A nanobody against a PEP-CTERM protein, step by step

The target was a PEP-CTERM protein-sorting domain-containing protein from unclassified Verrucomicrobiota.

Target sequence: MGRLNFTNNNGTTLNFEGSNSEKSALEFMYDTAEYKEFAQQGIDVGIGINNKSKLDFISDYEIVVELAGAVEVGDNFMLIDGETATAITVADAFTKGENIKVKLNGNELNTDDWDFVFSNGDLSITMLATIPEPAVYAAVAGALSLALAAAHRRKF

Starting nanobody, numbered sequentially along the chain: QVQLQESGGGLVQAGGSLRLSCAASGSNFSLYNFGWYRQAPGKEREFVATISPSGLTAYADSVKGRFTISRDNAKNTVYLQMNSLKPEDTAVYYCAVNTAFGSRRPSKYDYWGQGTQVTVSS

The two are predicted to dock like this:
Amino acid sequence: MGRLNFTNNNGTTLNFEGSNSEKSALEFMYDTAEYKEFAQQGIDVGIGINNKSKLDFISDYEIVVELAGAVEVGDNFMLIDGETATAITVADAFTKGENIKVKLNGNELNTDDWDFVFSNGDLSITMLATIPEPAVYAAVAGALSLALAAAHRRKF
Amino acid sequence: QVQLQESGGGLVQAGGSLRLSCAASGSNFSLYNFGWYRQAPGKEREFVATISPSGLTAYADSVKGRFTISRDNAKNTVYLQMNSLKPEDTAVYYCAVNTAFGSRRPSKYDYWGQGTQVTVSS
């Protein structure tokens, strides 16, 4: 679990635009206990958008948040942390279960169990339900995966 | 909108204790992340403590072990218990709200209180 910063002074814009047959995906993979430890230490995680850089969510995209562990009501997970209110632009609206999805321990959560906050250049999710950790396994896959599973490459 | 009002500041001798309160008005108090910040004359505003809606807390290294942040959702109030106070704790203390836990940058806090003065004499 780590941090990716976009700080290019040339105003790099990263576009999320899928094709007719395949969505452009952005995935966040958080171990919930590790996230809380980093947050308590003041260590930033997720994507930082600084200076003139921007993320544009255009069409045929999805954001997938994969959580491993347990969650409690009020747990909040930062996804995208923008320096300015215009760091993130969305052609349409973010919509739970359509272009933003949350999985917990491999299972997609009901949209009643969480919400997103999109404000002042920040995108985060907040839990609305307490869900204990399953007793099944203790496998640790502590890796930041910023998978741009787009059907095409962007040129800079 | 959220309005925040701090209270509980004052003059205290070194080694003493104070408890600050932050009364919040507005709906959805139980969903807010709260922070305490402080600013001494001629210095930048610095992070002191934060608490999430689920009760997860974080502290600046300079106050860890001496200060405790807590919240009471029934009273819409956040507290900062300050023990073993030192002269360097002298500052105006501000309560603030943001929508994301973990950020310590003041620019990420949308609403601020007016501040309460804490003065620790040697």
């Amino acid at each position: 679990m780590g941090r990716l910063n976009f700080t290019n002074n040339n105003g790099t814009t990263l576009n999320f635009e899928g094709s007719n047959s395949e969505k452009s995906a952005l995935e966040f993979m958080y171990d919930t206990a590790e996230y809380k430890e980093f947050a308590q230490q003041g260590i930033d995680v997720g994507i930082g958008i600084n200076n003139k850089s921007k993320l544009d969510f255009i069409s045929d995209y999805e954001i997938v948040v994969e959580l491993a562990g347990a969650v409690e009501v009020g747990d909040n997970f930062m996804l995208i942390d923008g320096e300015t209110a215009t760091a993130i632009t969305v052609a349409d609206a973010f919509t739970k279960g359509e272009n933003i999805k949350v999985k917990l321990n491999g299972n997609e959560l009901n949209t009643d169990d969480w919400d997103f906050v999109f404000s002042n250049g920040d995108l985060s999710i907040t839990m609305l339900a307490t869900i204990p950790e399953p007793a099944v396994y203790a496998a640790v896959a502590g890796a930041l995966s910023l998978a741009l599973a787009a059907a095409h490459r962007r040129k800079f | 909108q959220v309005q925040l009002q701090e209270s509980g500041g004052g003059l205290v001798q070194a080694g003493g204790s104070l408890r600050l309160s932050c009364a919040a008005s507005g709906s959805n108090f139980s969903l807010y992340n709260f922070g305490w910040y402080r600013q001494a004359p001629g210095k930048e505003r610095e992070f002191v403590a934060t608490i999430s809606p689920s009760g997860l807390t974080a502290y600046a290294d300079s106050v860890k072990g001496r200060f405790t942040i807590s919240r009471d959702n029934a009273k819409n109030t956040v507290y900062l218990q300050m023990n073993s106070l030192k002269p360097e704790d002298t500052a105006v203390y501000y309560c603030a709200v943001n929508t994301a836990f973990g950020s310590r940058r003041p620019s990420k806090y949308d609403y601020w209180g007016q501040g309460t003065q804490v003065t620790v004499s040697s």

All structures and all effects of sequence changes were inferred from computed predictions rather than measured.

Step 1 made the change K108T in the binder's CDR3. The starting design had no reliable placement on the target, so Lys108 had no assignable partners. According to the prediction, K108T decreased binding. The variant could not be placed either, which left the cost of removing this long, positive side chain unexplained. The starting sequence remained the working design.

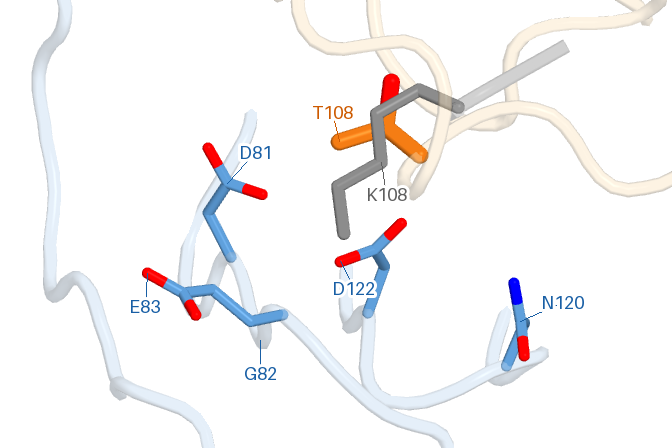
K108T near target Asp81, Gly82 and Asp122, with the old side chain in gray, the new one in orange and target residues in blue. Each close-up shows one of several predicted models, with close polar atoms joined by dashes; the discussion ignores those that don't recur across predictions.

Step 2 tried A58Q in CDR2, putting a longer, polar side chain in place of an alanine whose contacts were unknown. This variant was modelled as a weaker binder and was dropped. Its position on the target was too uncertain to suggest why.

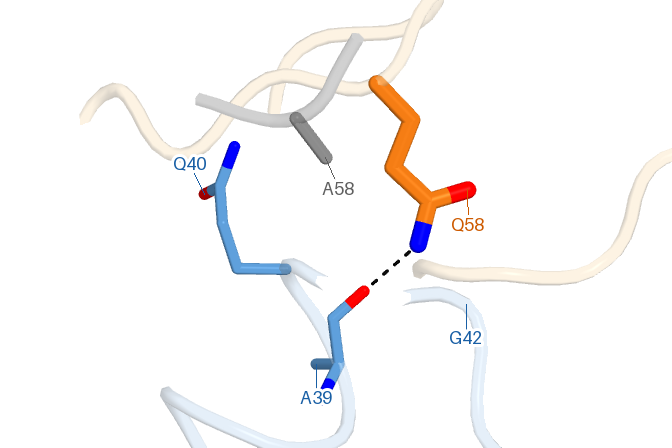
A58Q with target Ala39, Gln40 and Gly42.

Step 3, G102R, exchanged a flexible CDR3 glycine, also without known partners, for a bulky, charged arginine. The variant was predicted to bind less avidly than the working design and was set aside. No dependable pose emerged to explain the result.

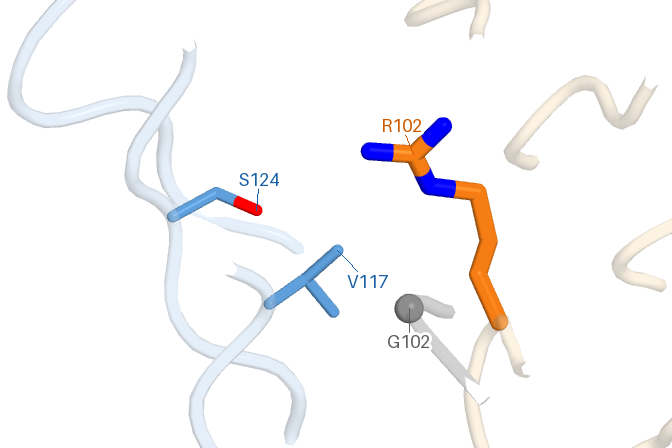
G102R with target Val117 and Ser124, the old binder laid onto the new pose.

Step 4 applied R104T to CDR3, where the surroundings of Arg104 were equally undefined. The change was predicted to be detrimental to binding and was not kept. With the complex still unsettled, no particular contact could be blamed.

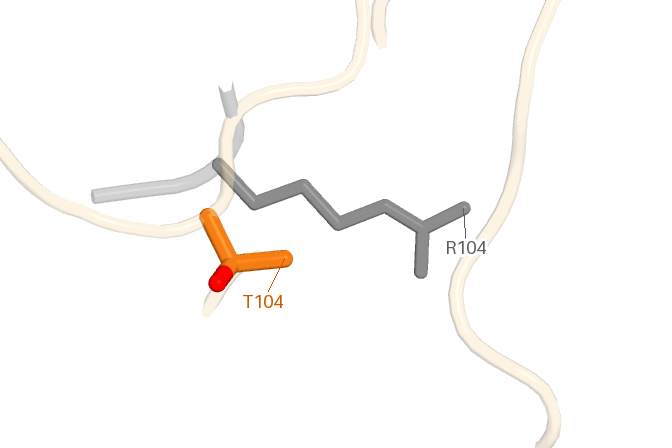
R104T, the old binder laid onto the new pose, with no target residue near enough to draw.

Step 5 made P53G in CDR2, at a proline with no established contacts. Predicted affinity improved, and P53G entered the working design. The binder now had a credible pose, in which Gly53 grazed Val73 and Gly74 of the target. Proline restricts the backbone, whereas glycine frees it and takes up little room, so the change may have let CDR2 settle against this surface.

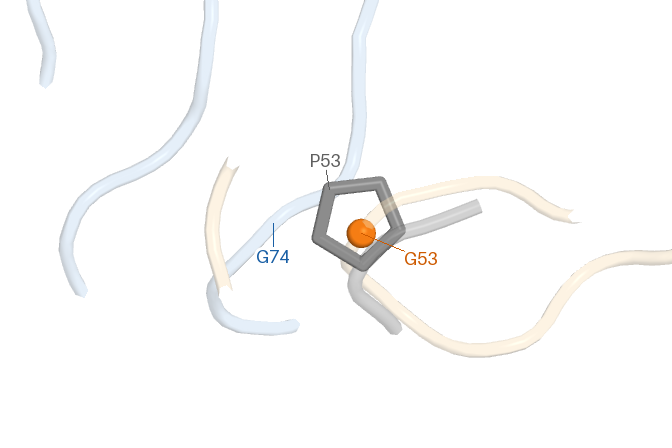
P53G beside target Gly74.

Step 6 tested A58E. In the working design, Ala58 rested against Gln40, on a helix of the target. Following A58E, the binder was expected to bind far less tightly, and the change was discarded. The defined pose was lost as well. Since glutamine had also fared poorly here, side-chain length was a plausible problem, perhaps compounded by the negative charge of glutamate.

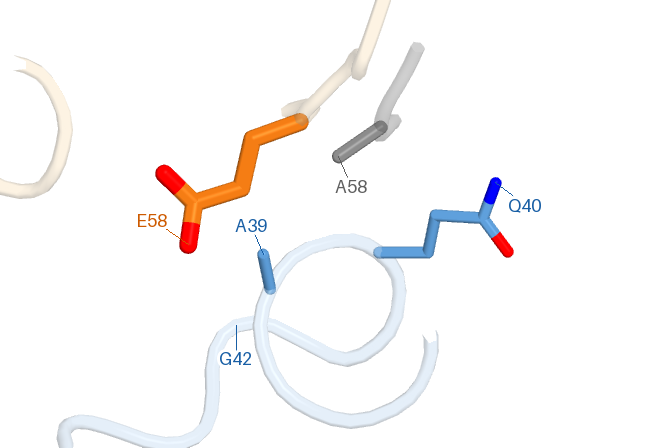
A58E with target Ala39, Gln40 and Gly42.

Step 7 introduced S30K in CDR1, where Ser30 only brushed target Gly74. In the modelled complex, S30K left binding essentially unaffected, and it was not adopted. Lys30 made the same marginal contact, which suggested that its extra length and charge found no partner at this edge of the interface.

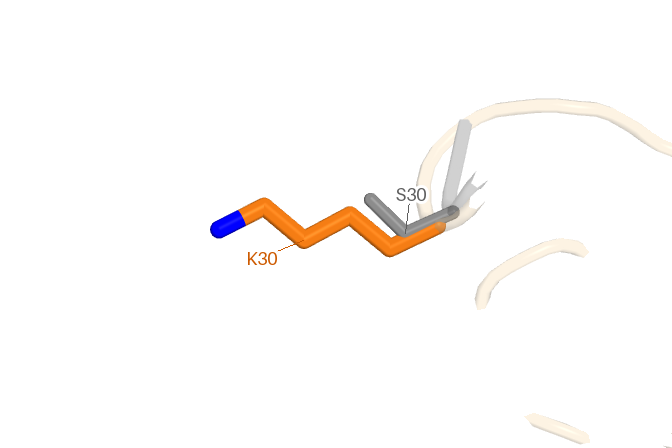
S30K, with no target residue close enough to be shown.

Step 8 made T57Y in CDR2. Thr57 formed a hydrogen bond to target Gln40 through its backbone. The variant was computed to be about as effective a binder as the working design, which kept its threonine. Tyr57 preserved the bond, and the swap was probably tolerated because a main-chain contact need not depend on the side chain.

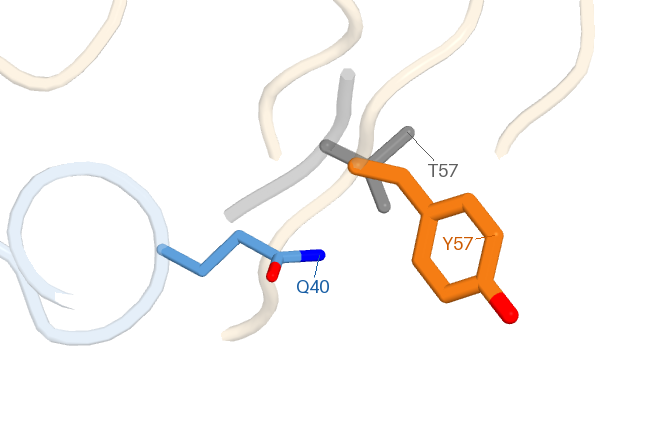
T57Y beside target Gln40.

Step 9 tried T99L in CDR3. Thr99 lay against target Val117, and its backbone hydrogen-bonded to target Asn76. The T99L variant was predicted to bind far more avidly, and it became the working design.

Leu99 itself only skimmed Val117, but the contacts around it were rearranged. Binder Ala100 left target Met78 to pack against Val117 and gained a backbone hydrogen bond to target Ser124. Binder Phe101 gave up its contact with target Ala39 and its backbone bond to Asn76, while Asn33 of CDR1 gained a hydrogen bond to Asn76. The benefit therefore seemed indirect. Threonine branches next to the backbone and leucine does not, which may have allowed CDR3 to lie differently across the target's strands.

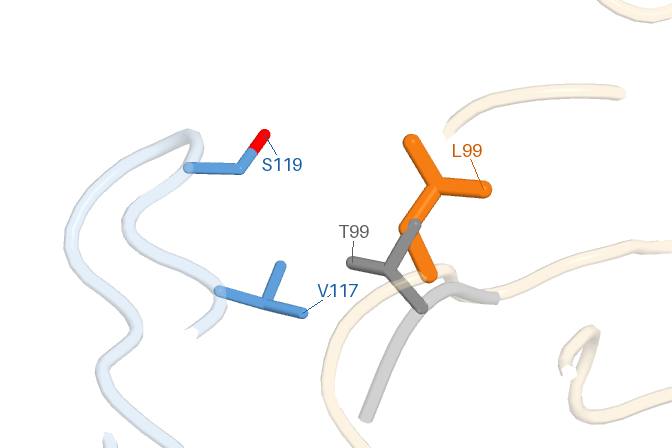
T99L with target Val117 and Ser119.

Step 10, L56A, shortened a CDR2 leucine that leaned on Lys36 and Gln40 of the target helix. It was predicted to be strongly detrimental to binding and was rejected. The binder could no longer be placed with confidence. Lysine and glutamine have polar tips but hydrocarbon stems that a leucine can cover, and alanine was probably too short to do the same.

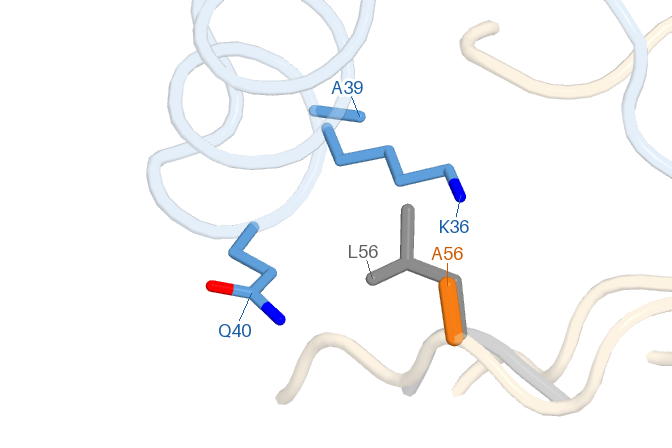
L56A with target Lys36, Ala39 and Gln40.

Step 11 returned to R104T, now in a binder carrying P53G/T99L. Here Arg104 hydrogen-bonded to the backbone of target Gln40 and lay against target Gly42. Computed affinity was greatly reduced, so the arginine stayed. Thr104 made no lasting contact, presumably for lack of reach.

Elsewhere, binder Asn33 lost target Asn76, binder Ala100 lost target Val117, and binder Ser54 lost its main-chain bond with target Gly74. New hydrogen bonds, from the backbone of binder Phe101 to Asn76 and from binder Lys108 to the backbone of target Asn120, apparently did not compensate. Part of the arrangement that had arrived with T99L was undone.

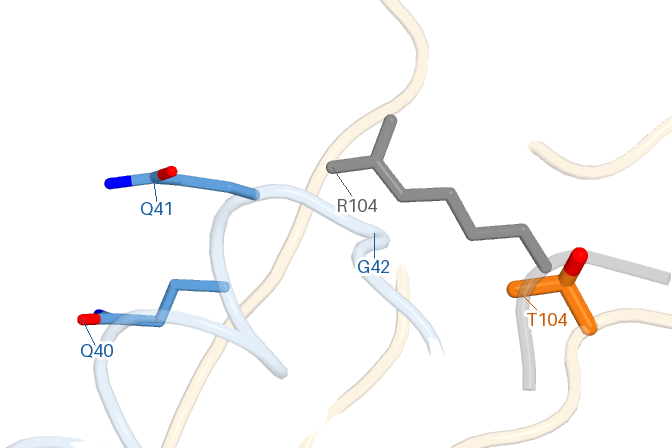
R104T with target Gln40, Gln41 and Gly42.

Step 12 combined two changes, L31T/G53V. Leu31 of CDR1 packed against target Leu128, while Gly53 lightly touched target Val73, Gly74 and Asn76. With both changes, the binder was expected to hold the target much less tightly, and neither was kept.

Thr31 had no steady partner, Val53 pressed against Gly74, and the pose shifted, with the same losses and gains elsewhere as in step 11. Removing a hydrophobic contact at position 31 and adding bulk at position 53 were both plausible causes, and the paired change could not separate them.

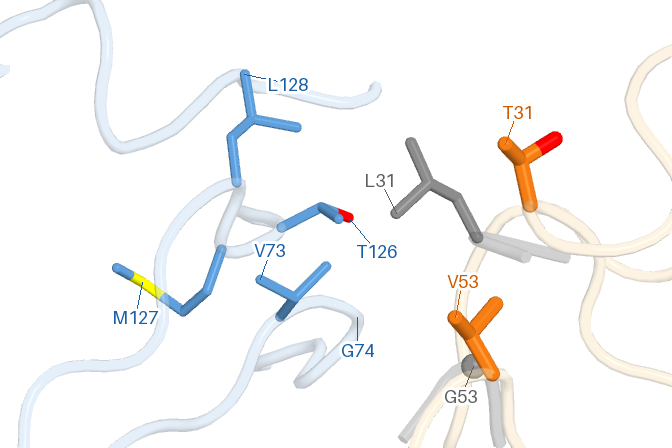
L31T/G53V with target Val73, Gly74 and Leu128.

Step 13 made L31H/F101Y. Leu31 sat against target Leu128, and Phe101 of CDR3 against target Met78, Asp81 and Asp122. According to the prediction, the pair sharply decreased binding, and the working design stood.

His31 still reached Leu128, but Tyr101 moved to target Ala39 and Asn76, bonding to the latter through its backbone. Binder Asn33 lost its bond to Asn76, and binder Ala100 lost target Val117 and Ser124. The added hydroxyl may have fitted poorly where the phenylalanine ring had been, although a contribution from His31 could not be excluded.

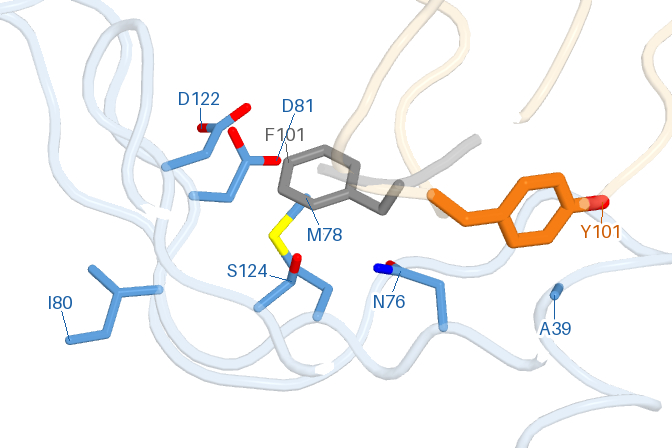
F101Y with target Ala39, Asn76, Met78, Asp81 and Asp122.

Step 14 tried L56F, placing an aromatic ring where leucine met target Lys36 and Gln40. This variant was modelled as a much weaker binder and was dropped. Phe56 touched the same residues, yet binder Asn33 again lost target Asn76, which bonded to the backbone of binder Phe101 instead, and binder Ala100 came off target Val117. Taken with L56A, this suggested a size requirement: alanine offered too little, and phenylalanine may have nudged the rest of the binder out of place.

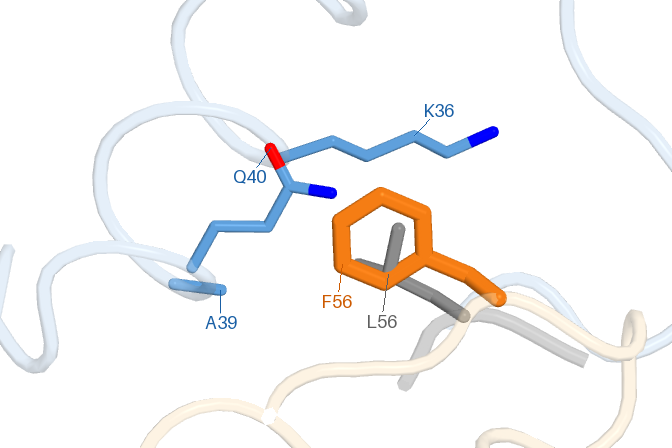
L56F with target Lys36, Ala39 and Gln40.

Step 15 made N98G/G102V in CDR3. Asn98 had only a glancing contact with target Asp122, as did Gly102 with target Asn76. The variant was predicted to bind more avidly, and both changes joined the working design.

Gly98 had no persistent contact, while the backbone of Val102 hydrogen-bonded to Asn76. Valine may have steadied the loop in a shape suited to that bond, which the much longer arginine of step 3, in a different background, need not have done. Alternatively, Gly98 may have eased the base of the loop. Neither change was tested alone, so neither could take the credit.

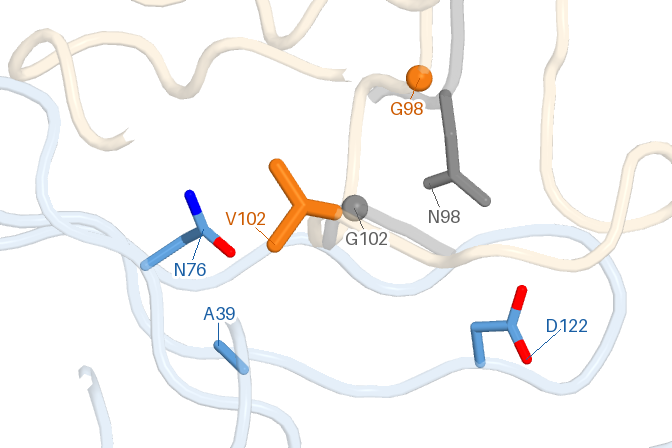
N98G/G102V with target Ala39, Asn76 and Asp122.

Step 16, F101L, replaced the ring that lay against target Met78, Asp81 and Asp122 with a smaller aliphatic group. The change was predicted to be highly detrimental to binding and was not retained. Leu101 kept the same neighbours, but binder Asn33 and Val102 both lost their hydrogen bonds to target Asn76, which bonded to the backbone of binder Ala100 instead. The broad, flat ring probably filled this site in a way that also positioned the adjoining backbone.

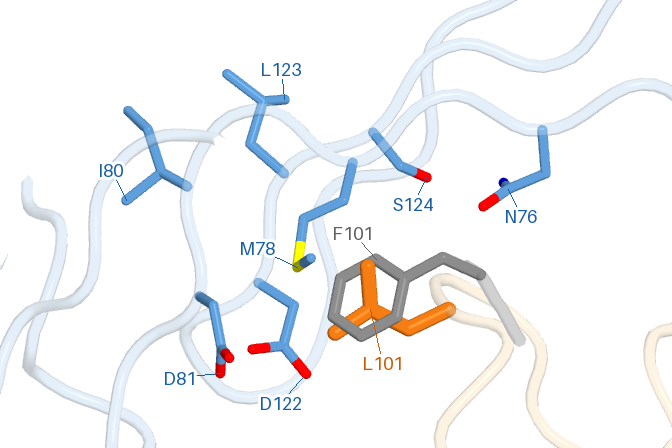
F101L with target Asn76, Met78, Asp81 and Asp122.

Step 17 introduced S52Q/G53K in CDR2. Ser52 just reached target Asn76, and Gly53 brushed target Val73 and Gly74. After these changes, the binder was expected to bind far less tightly, and both were discarded. No trustworthy pose remained. Crowding was a reasonable guess, consistent with the proline and valine variants at position 53, but the share due to each change was unknown.

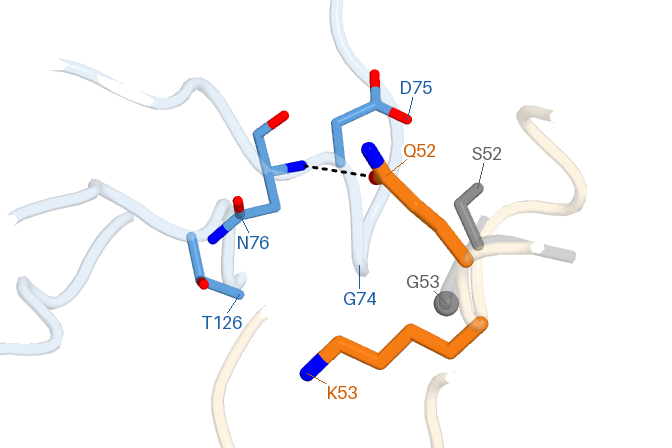
S52Q/G53K with target Gly74, Asp75 and Asn76.

Step 18 tested K108N. Lys108 formed salt bridges with target Asp81 and Asp122, packed against the latter, and hydrogen-bonded to the backbone of target Gly82. Predicted affinity was reduced, and the lysine was kept. Asn108 managed only a hydrogen bond to Asp81. A short, neutral side chain probably could not replace a positive charge between these acidic residues, a reading that also fitted K108T in step 1.

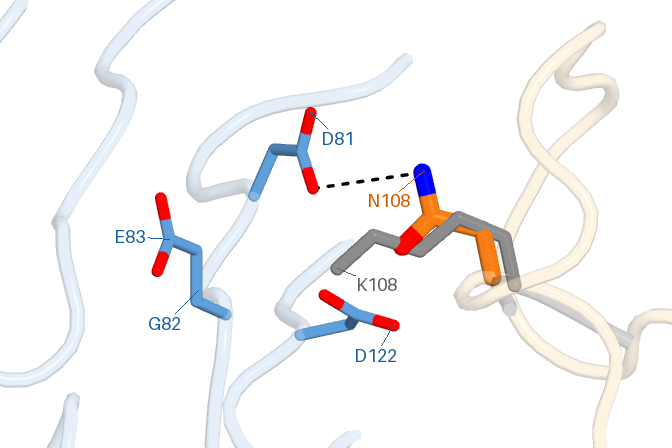
K108N with target Asp81, Gly82, Glu83 and Asp122.

The best design overall was the working design reached in step 15, carrying P53G/N98G/T99L/G102V. It was predicted to bind far better than the starting nanobody, and its interface was modelled with confidence.

Final sequence: QVQLQESGGGLVQAGGSLRLSCAASGSNFSLYNFGWYRQAPGKEREFVATISGSGLTAYADSVKGRFTISRDNAKNTVYLQMNSLKPEDTAVYYCAVGLAFVSRRPSKYDYWGQGTQVTVSS

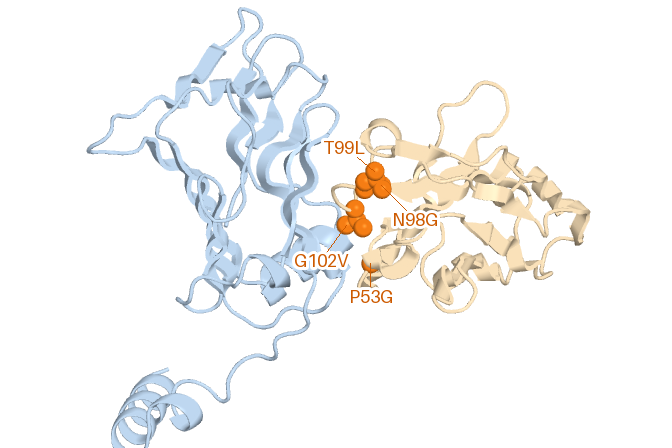
The whole final complex, with the target in pale blue, the binder in pale orange and the side chains that differ from the start as orange spheres.

Taken together, the predictions favored a binder whose CDR3 lay across the target's strands, with Ala100 on target Val117 and Ser124 and a phenylalanine at 101 against target Met78, Asp81 and Asp122. Leucine at 99 and the pairing of Gly98 with Val102 appeared to support that shape. Hydrogen bonds to target Asn76 came from binder Asn33 and the Val102 backbone, and loss of the Asn33 bond repeatedly accompanied large predicted drops in binding.

Around this core, the predictions favored long, positive side chains: Lys108 for target Asp81 and Asp122, and Arg104 for the target's Gln40 to Gly42 stretch. Binder Arg105 also formed salt bridges with target Asp44 and Asp81, though it sat near the like charge of target Arg3 and was never varied.

In CDR2, they favored glycine at 53, next to the hydrogen bonds from Ser54 to target Gly74 and Asp75, along with a medium-sized leucine at 56 and a small alanine at 58 against the target helix. Leu31 of CDR1 supplied a hydrophobic contact with target Leu128, although its value was never isolated. Binder positions 30 and 57 each accepted a larger residue without gain. The predictions argued against adding bulk around 52 and 53 or at 58, resizing Leu56, replacing Phe101, and trading Arg104 or Lys108 for short, neutral side chains.